# Designing a minibinder against dephospho-CoA kinase

The target is dephospho-CoA kinase from the Parcubacteria group, the enzyme that completes coenzyme A synthesis. The sequence may cover just one domain.

Target sequence: MKTIIGIIGTVGSGKDTVAEYISNKLTISTFQISQPLKDIAKERGIKPTRENLIKIGSDLVKENGAGFLVKLLVDKIPEDLIIITGIRVTEVIDYIRKNYNLILLAITAEPKIRFKRCILRNKLGEAKTLTEFIENEQKENSPPNTQRLFECLNLANYSISNNDDLKILFQKVDEFLRLKKLSTLLN

Starting binder, 66 residues: SELKEFIQAMLEYAEDGNLEEYADVFLEILKDDGFSDEQIAEVKSAIDSYIETGNPEGLEELKESV

The site on the target is a helix followed by a loop. The helix presents hydrophobic Phe115, Ile119 and Leu120 beside positively charged Lys112 and Lys116, and the loop stretches from Asn122 to Lys128. The binder meets this surface with its first and second helices.

All structures and binding effects described here are computed predictions, not measurements. Each step changes the running best, which is initially the starting binder.

## Step 1: Y22I

If the binder is given Y22I, it will likely bind the target worse. Tyr22, on the binder's second helix, hydrogen-bonds to the backbone of target Gly125 and rests against Lys128. Isoleucine has neither the hydroxyl nor the reach, which may explain why the variant finds no reliable binding position. The change is dropped.

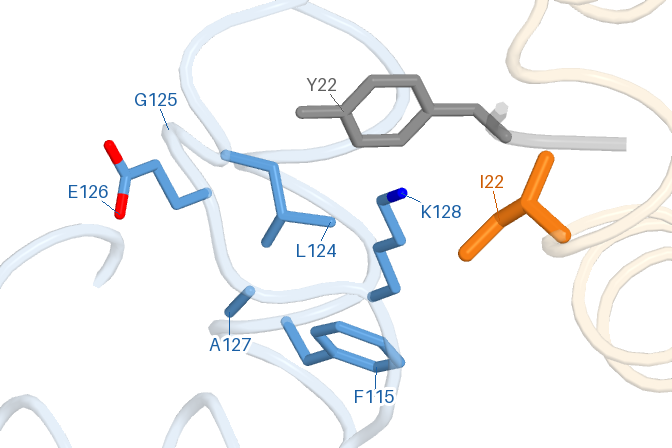
Y22I beside target Gly125 and Lys128, with the old side chain in gray, the new one in orange and target residues in blue. Dashes in these pictures mark polar contacts in a single prediction; only those that persist from model to model count as bonds in the text.

## Step 2: Y13N

Our model suggests that Y13N hinders recognition of the target. Tyr13, on the binder's first helix, lies against target Ile119 and Asn122 and hydrogen-bonds to the Ile119 backbone. Asparagine can form hydrogen bonds too, but is probably too short here. The variant's placement is uncertain, and Tyr13 stays.

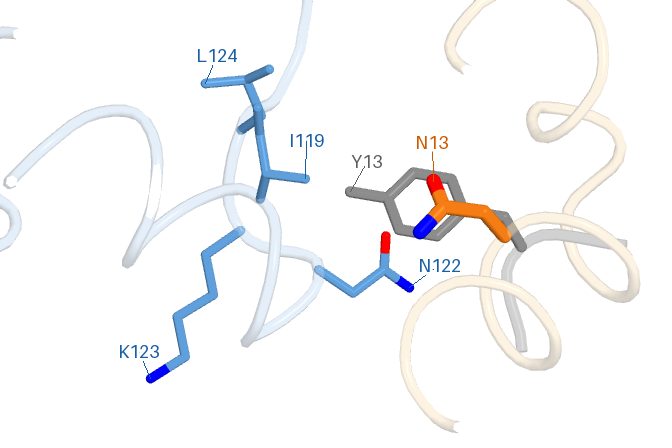
Y13N near target Ile119 and Asn122.

## Step 3: I29V

I29V in the binder, when compared with the running best, produces tighter predicted binding. On the second helix, Ile29 touches target Phe115, Lys116 and Ile119. Valine, one carbon smaller, gives up Ile119, while binder Asp32 loses its salt bridge to target Lys112. These losses do not explain the gain. I29V is carried forward.

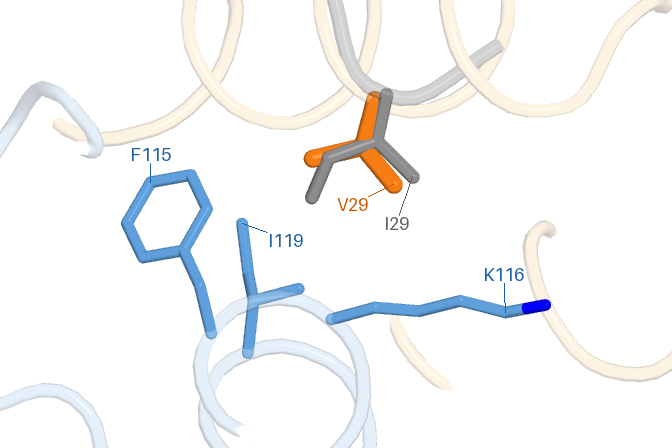
I29V facing target Phe115, Lys116 and Ile119.

## Step 4: Y13N

If the binder is given Y13N, now alongside Val29, it will likely bind the target far worse. In this background, Tyr13 also hydrogen-bonds to target Asn122, so there may be more to lose by removing it. No dependable complex emerges, and the change is discarded.

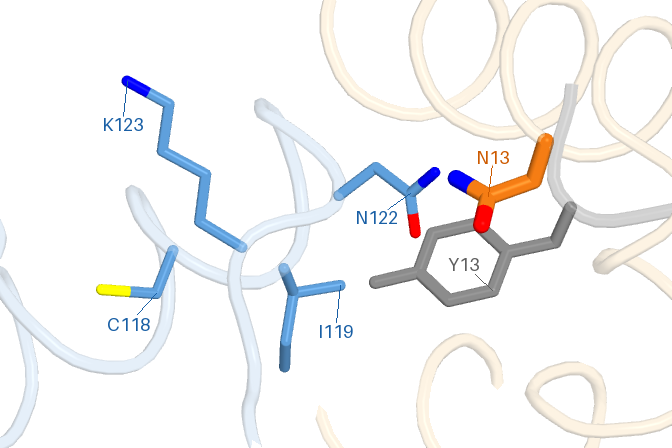
Y13N with target Cys118, Ile119 and Asn122.

## Step 5: E5I, Y22S and F26L

Our model suggests that E5I, Y22S and F26L together greatly hinder recognition. Binder Glu5, on the first helix, only grazes target Leu120. On the second, Tyr22 engages target Leu124, Gly125 and Lys128, and Phe26 covers target Ile119. Losing both aromatic rings plausibly explains the uncertain placement, though the effects cannot be separated. None of the changes is kept.

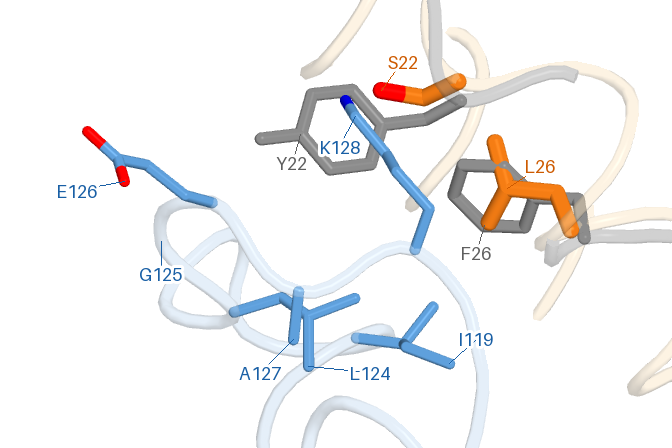
Y22S and F26L near target Ile119, Leu124, Gly125 and Lys128.

## Step 6: Y22Q, V25L and F26Y

Compared with the running best, Y22Q, V25L and F26Y produce much looser predicted binding. Val25, on the binder's second helix, sits among target Phe115, Ile119 and Lys128, where leucine may be too bulky. Glutamine removes the ring facing the target loop, and tyrosine adds a hydroxyl to the ring facing hydrophobic Ile119. Any of these could account for the poorly defined complex, and all are dropped.

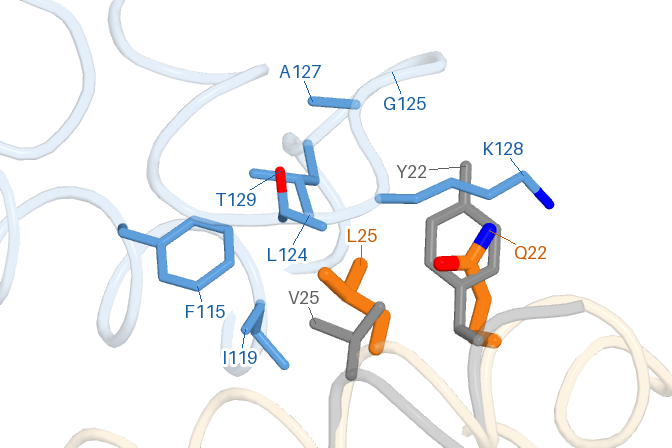
V25L and Y22Q near target Phe115, Ile119, Gly125 and Lys128.

## Step 7: F26I

With F26I, the binder will likely bind the target worse. Isoleucine only brushes target Ile119, which the phenylalanine ring covers. Binder Val29 gains contact with Ile119, but Val25 loses it, and Tyr13 loses its hydrogen bond to target Asn122. The ring seems to help seat its neighbours, and Phe26 stays.

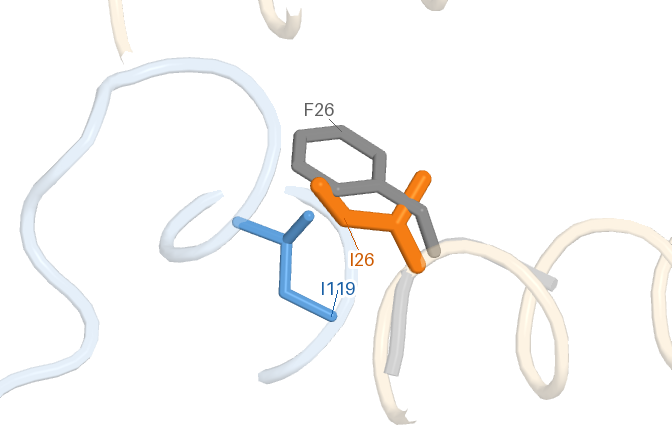
F26I opposite target Ile119.

## Step 8: E5I, F6L and V25I

Our model suggests that combining E5I, F6L and V25I strongly impairs recognition. Binder Glu5 is peripheral, but Phe6, next to it on the first helix, presses against target Lys116 and Leu120. Leucine offers less surface there, while isoleucine at binder position 25 may crowd target Phe115, Ile119 and Lys128. The variant cannot be placed reliably, no single cause is isolated, and the set is discarded.

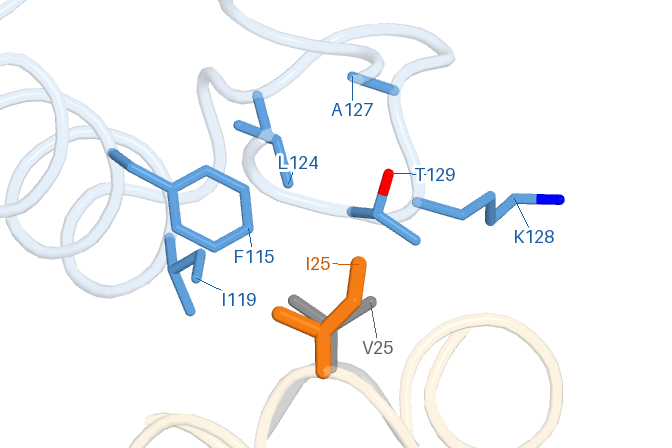
V25I among target Phe115, Ile119 and Lys128.

## Step 9: D16E

D16E, when compared with the running best, produces roughly equivalent predicted binding. Asp16, on the binder's first helix, hydrogen-bonds to target Asn122, and glutamate does the same. The contact apparently tolerates a carboxylate on a longer side chain. The running best retains Asp16.

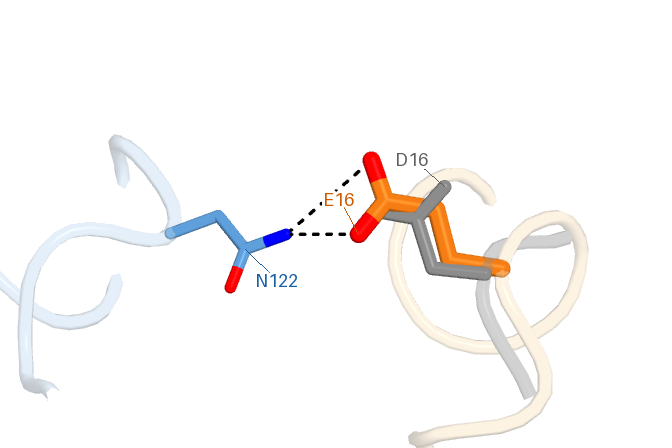
D16E beside target Asn122.

## Step 10: F6D

If the binder is given F6D, it will likely bind far worse. The Phe6 ring offers a nonpolar surface to target Leu120 and Lys116. Aspartate could in principle pair with the lysine, but it is short and costly to bury beside leucine, which probably matters more. No convincing complex forms, and Phe6 stays.

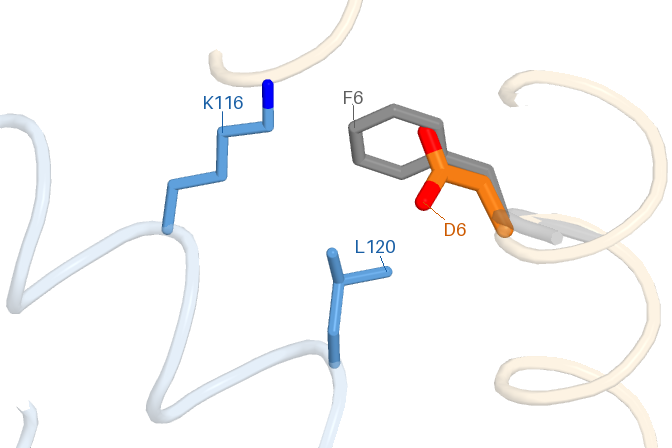
F6D laid onto the earlier design's pose, beside target Lys116 and Leu120.

## Step 11: Y13L

Our model suggests that Y13L severely hinders recognition. Leucine is hydrophobic, but its side chain cannot reproduce tyrosine's hydrogen bonds to target Asn122 and the Ile119 backbone, and the binder's position becomes uncertain. Taken with Y13N, this suggests that neither a small polar group nor nonpolar bulk is enough here. The change is dropped.

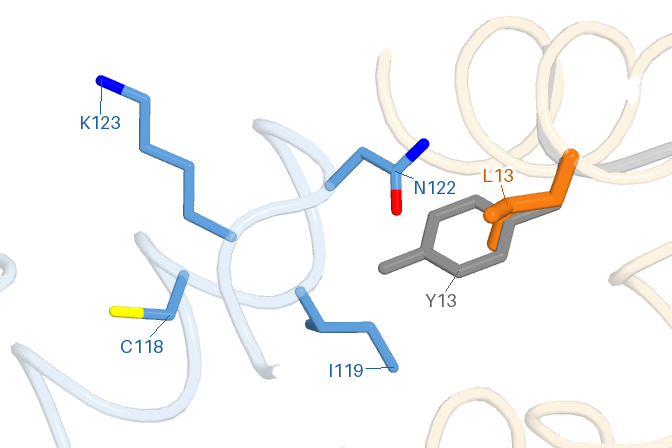
Y13L laid onto the earlier design's pose, near target Ile119 and Asn122.

## Step 12: V25T

Relative to the running best, V25T produces tighter predicted binding. Threonine has nearly the shape of valine and preserves the contacts with target Phe115, Ile119 and Lys128. It also hydrogen-bonds to the Lys128 backbone. Gaining that bond without extra bulk is the likely benefit, and V25T joins I29V in the running best.

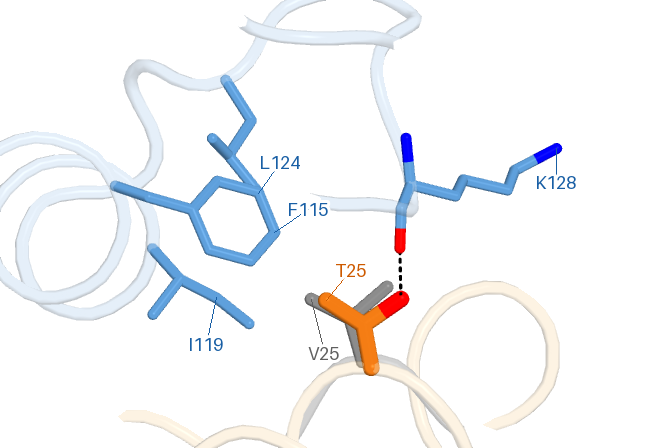
V25T among target Phe115, Ile119 and Lys128.

## Step 13: E5W, Y13T and E21Q

Given E5W, Y13T and E21Q, the binder will likely bind far worse. Tryptophan adds bulk near target Leu120, and threonine removes the ring that reaches target Ile119 and Asn122. On the binder's second helix, glutamine removes the charge behind Glu21's salt bridge to target Lys128. Earlier steps make the loss of Tyr13 a suspect for the unreliable placement, but it is not isolated here. The set is dropped.

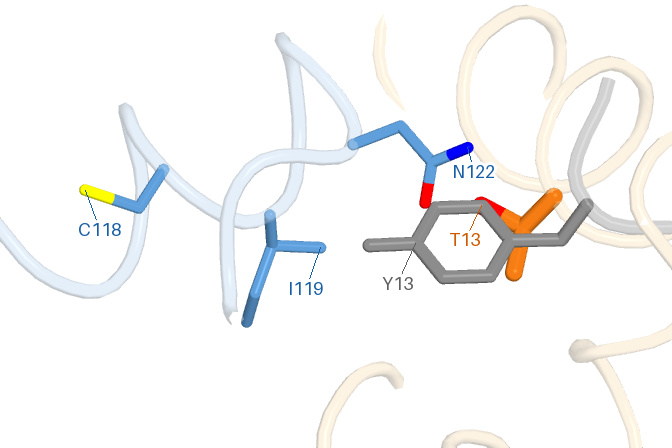
Y13T near target Cys118, Ile119 and Asn122.

## Step 14: A9V, N18R and V29L

Our model suggests that A9V, N18R and V29L together enhance recognition. On the binder's first helix, Val9 meets target Leu120 with a larger side chain than alanine. On the second, Asn18 has no lasting contact, whereas the longer Arg18 hydrogen-bonds to target Asn122 and lies along Leu124. Binder Leu29 reaches target Ile119 as well as Phe115 and Lys116.

Binder Tyr22 also gains contact with target Ile119, while Tyr13 gives up its packing there and its hydrogen bond to target Asn122. The gain belongs to the combination, and all three changes are carried forward.

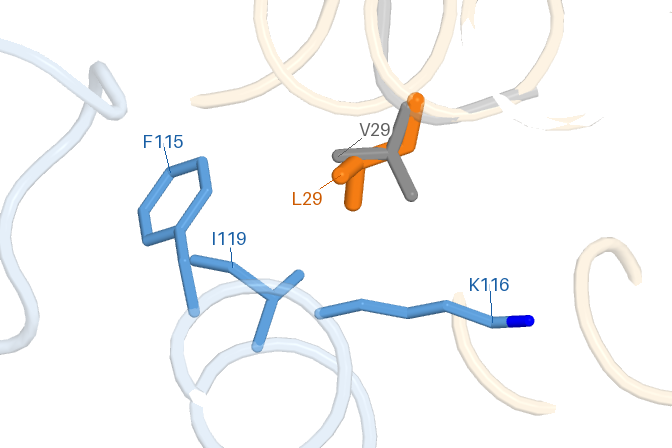
V29L facing target Phe115, Lys116 and Ile119.

## Step 15: F26I

F26I, when compared with the new running best, produces much looser predicted binding. Isoleucine again only skims target Ile119. Binder Tyr22 also loses Ile119, and binder Leu29 loses target Phe115, supporting the idea that the ring organizes nearby packing. Phe26 stays.

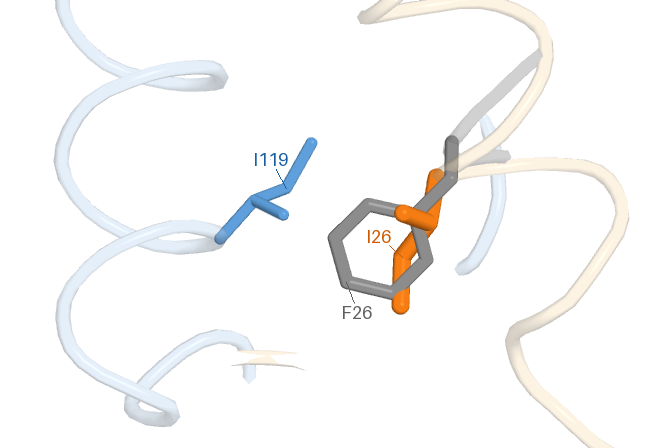
F26I next to target Ile119.

## Step 16: F26G

If the binder is given F26G, it will likely bind far worse. Glycine leaves no side chain to cover target Ile119 and tends to destabilize helices. Either effect could explain the lack of a well-defined complex, and the change is discarded.

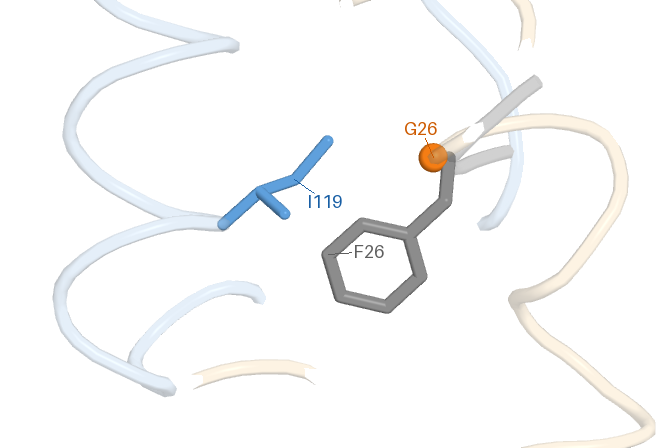
F26G opposite target Ile119.

## Step 17: F6D, E21W and T25Q

Our model suggests that F6D, E21W and T25Q together greatly hinder recognition. Aspartate removes the ring against target Lys116 and Leu120, tryptophan cannot form the salt bridge to target Lys128, and glutamine may be too long for threonine's niche. F6D is unfavorable alone in step 10, but each change's share in this uncertain complex is unknown. None is kept.

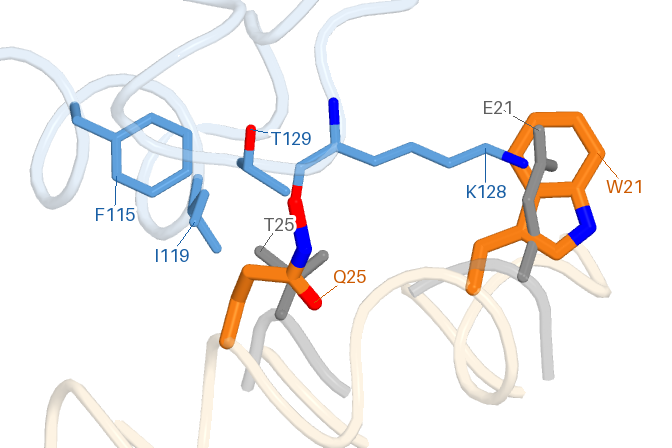
T25Q and E21W near target Phe115, Ile119 and Lys128.

## The final design

The overall best carries A9V, N18R, V25T and I29L, the last by way of valine. It is predicted to bind far better than the starting binder, with a confidently modelled interface.

Final sequence: SELKEFIQVMLEYAEDGRLEEYADTFLELLKDDGFSDEQIAEVKSAIDSYIETGNPEGLEELKESV

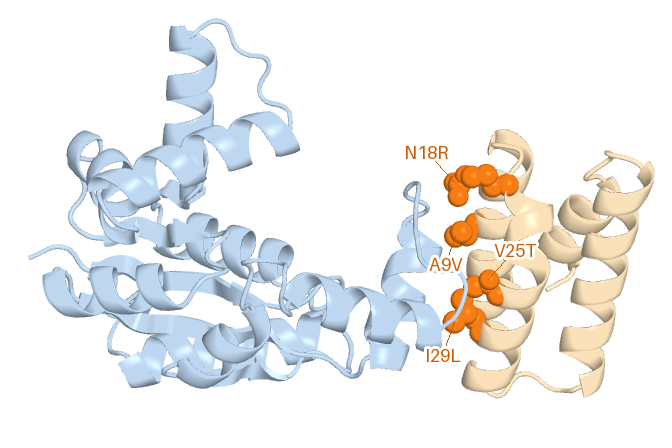
The final complex, with the target in pale blue, the binder in pale orange and side chains that differ from the start as orange spheres.

## What this target wants from a binder

The predictions favor aromatic side chains at binder positions 6, 13, 22 and 26. Phe6 covers target Lys116 and Leu120, and Phe26 covers target Ile119. Tyr13 and Tyr22 combine packing with hydrogen bonds to the target backbone, at Ile119 and Glu126 respectively in the final design.

At binder position 25, they favor compact threonine, which both packs and bonds to the backbone of target Lys128. Hydrophobic Val9 and Leu29 and long, polar Arg18 are favored as a group.

Acidic binder residues line the modelled rim: Glu21, Asp32 and Asp33 pair with target Lys128, Lys112 and Lys116 respectively, though none is tested alone. Binder position 16 accepts aspartate or glutamate opposite target Asn122.

The predictions argue against replacing the aromatic residues with smaller side chains, even hydrophobic ones. Larger residues at position 25 also look risky, although they appear only alongside other changes.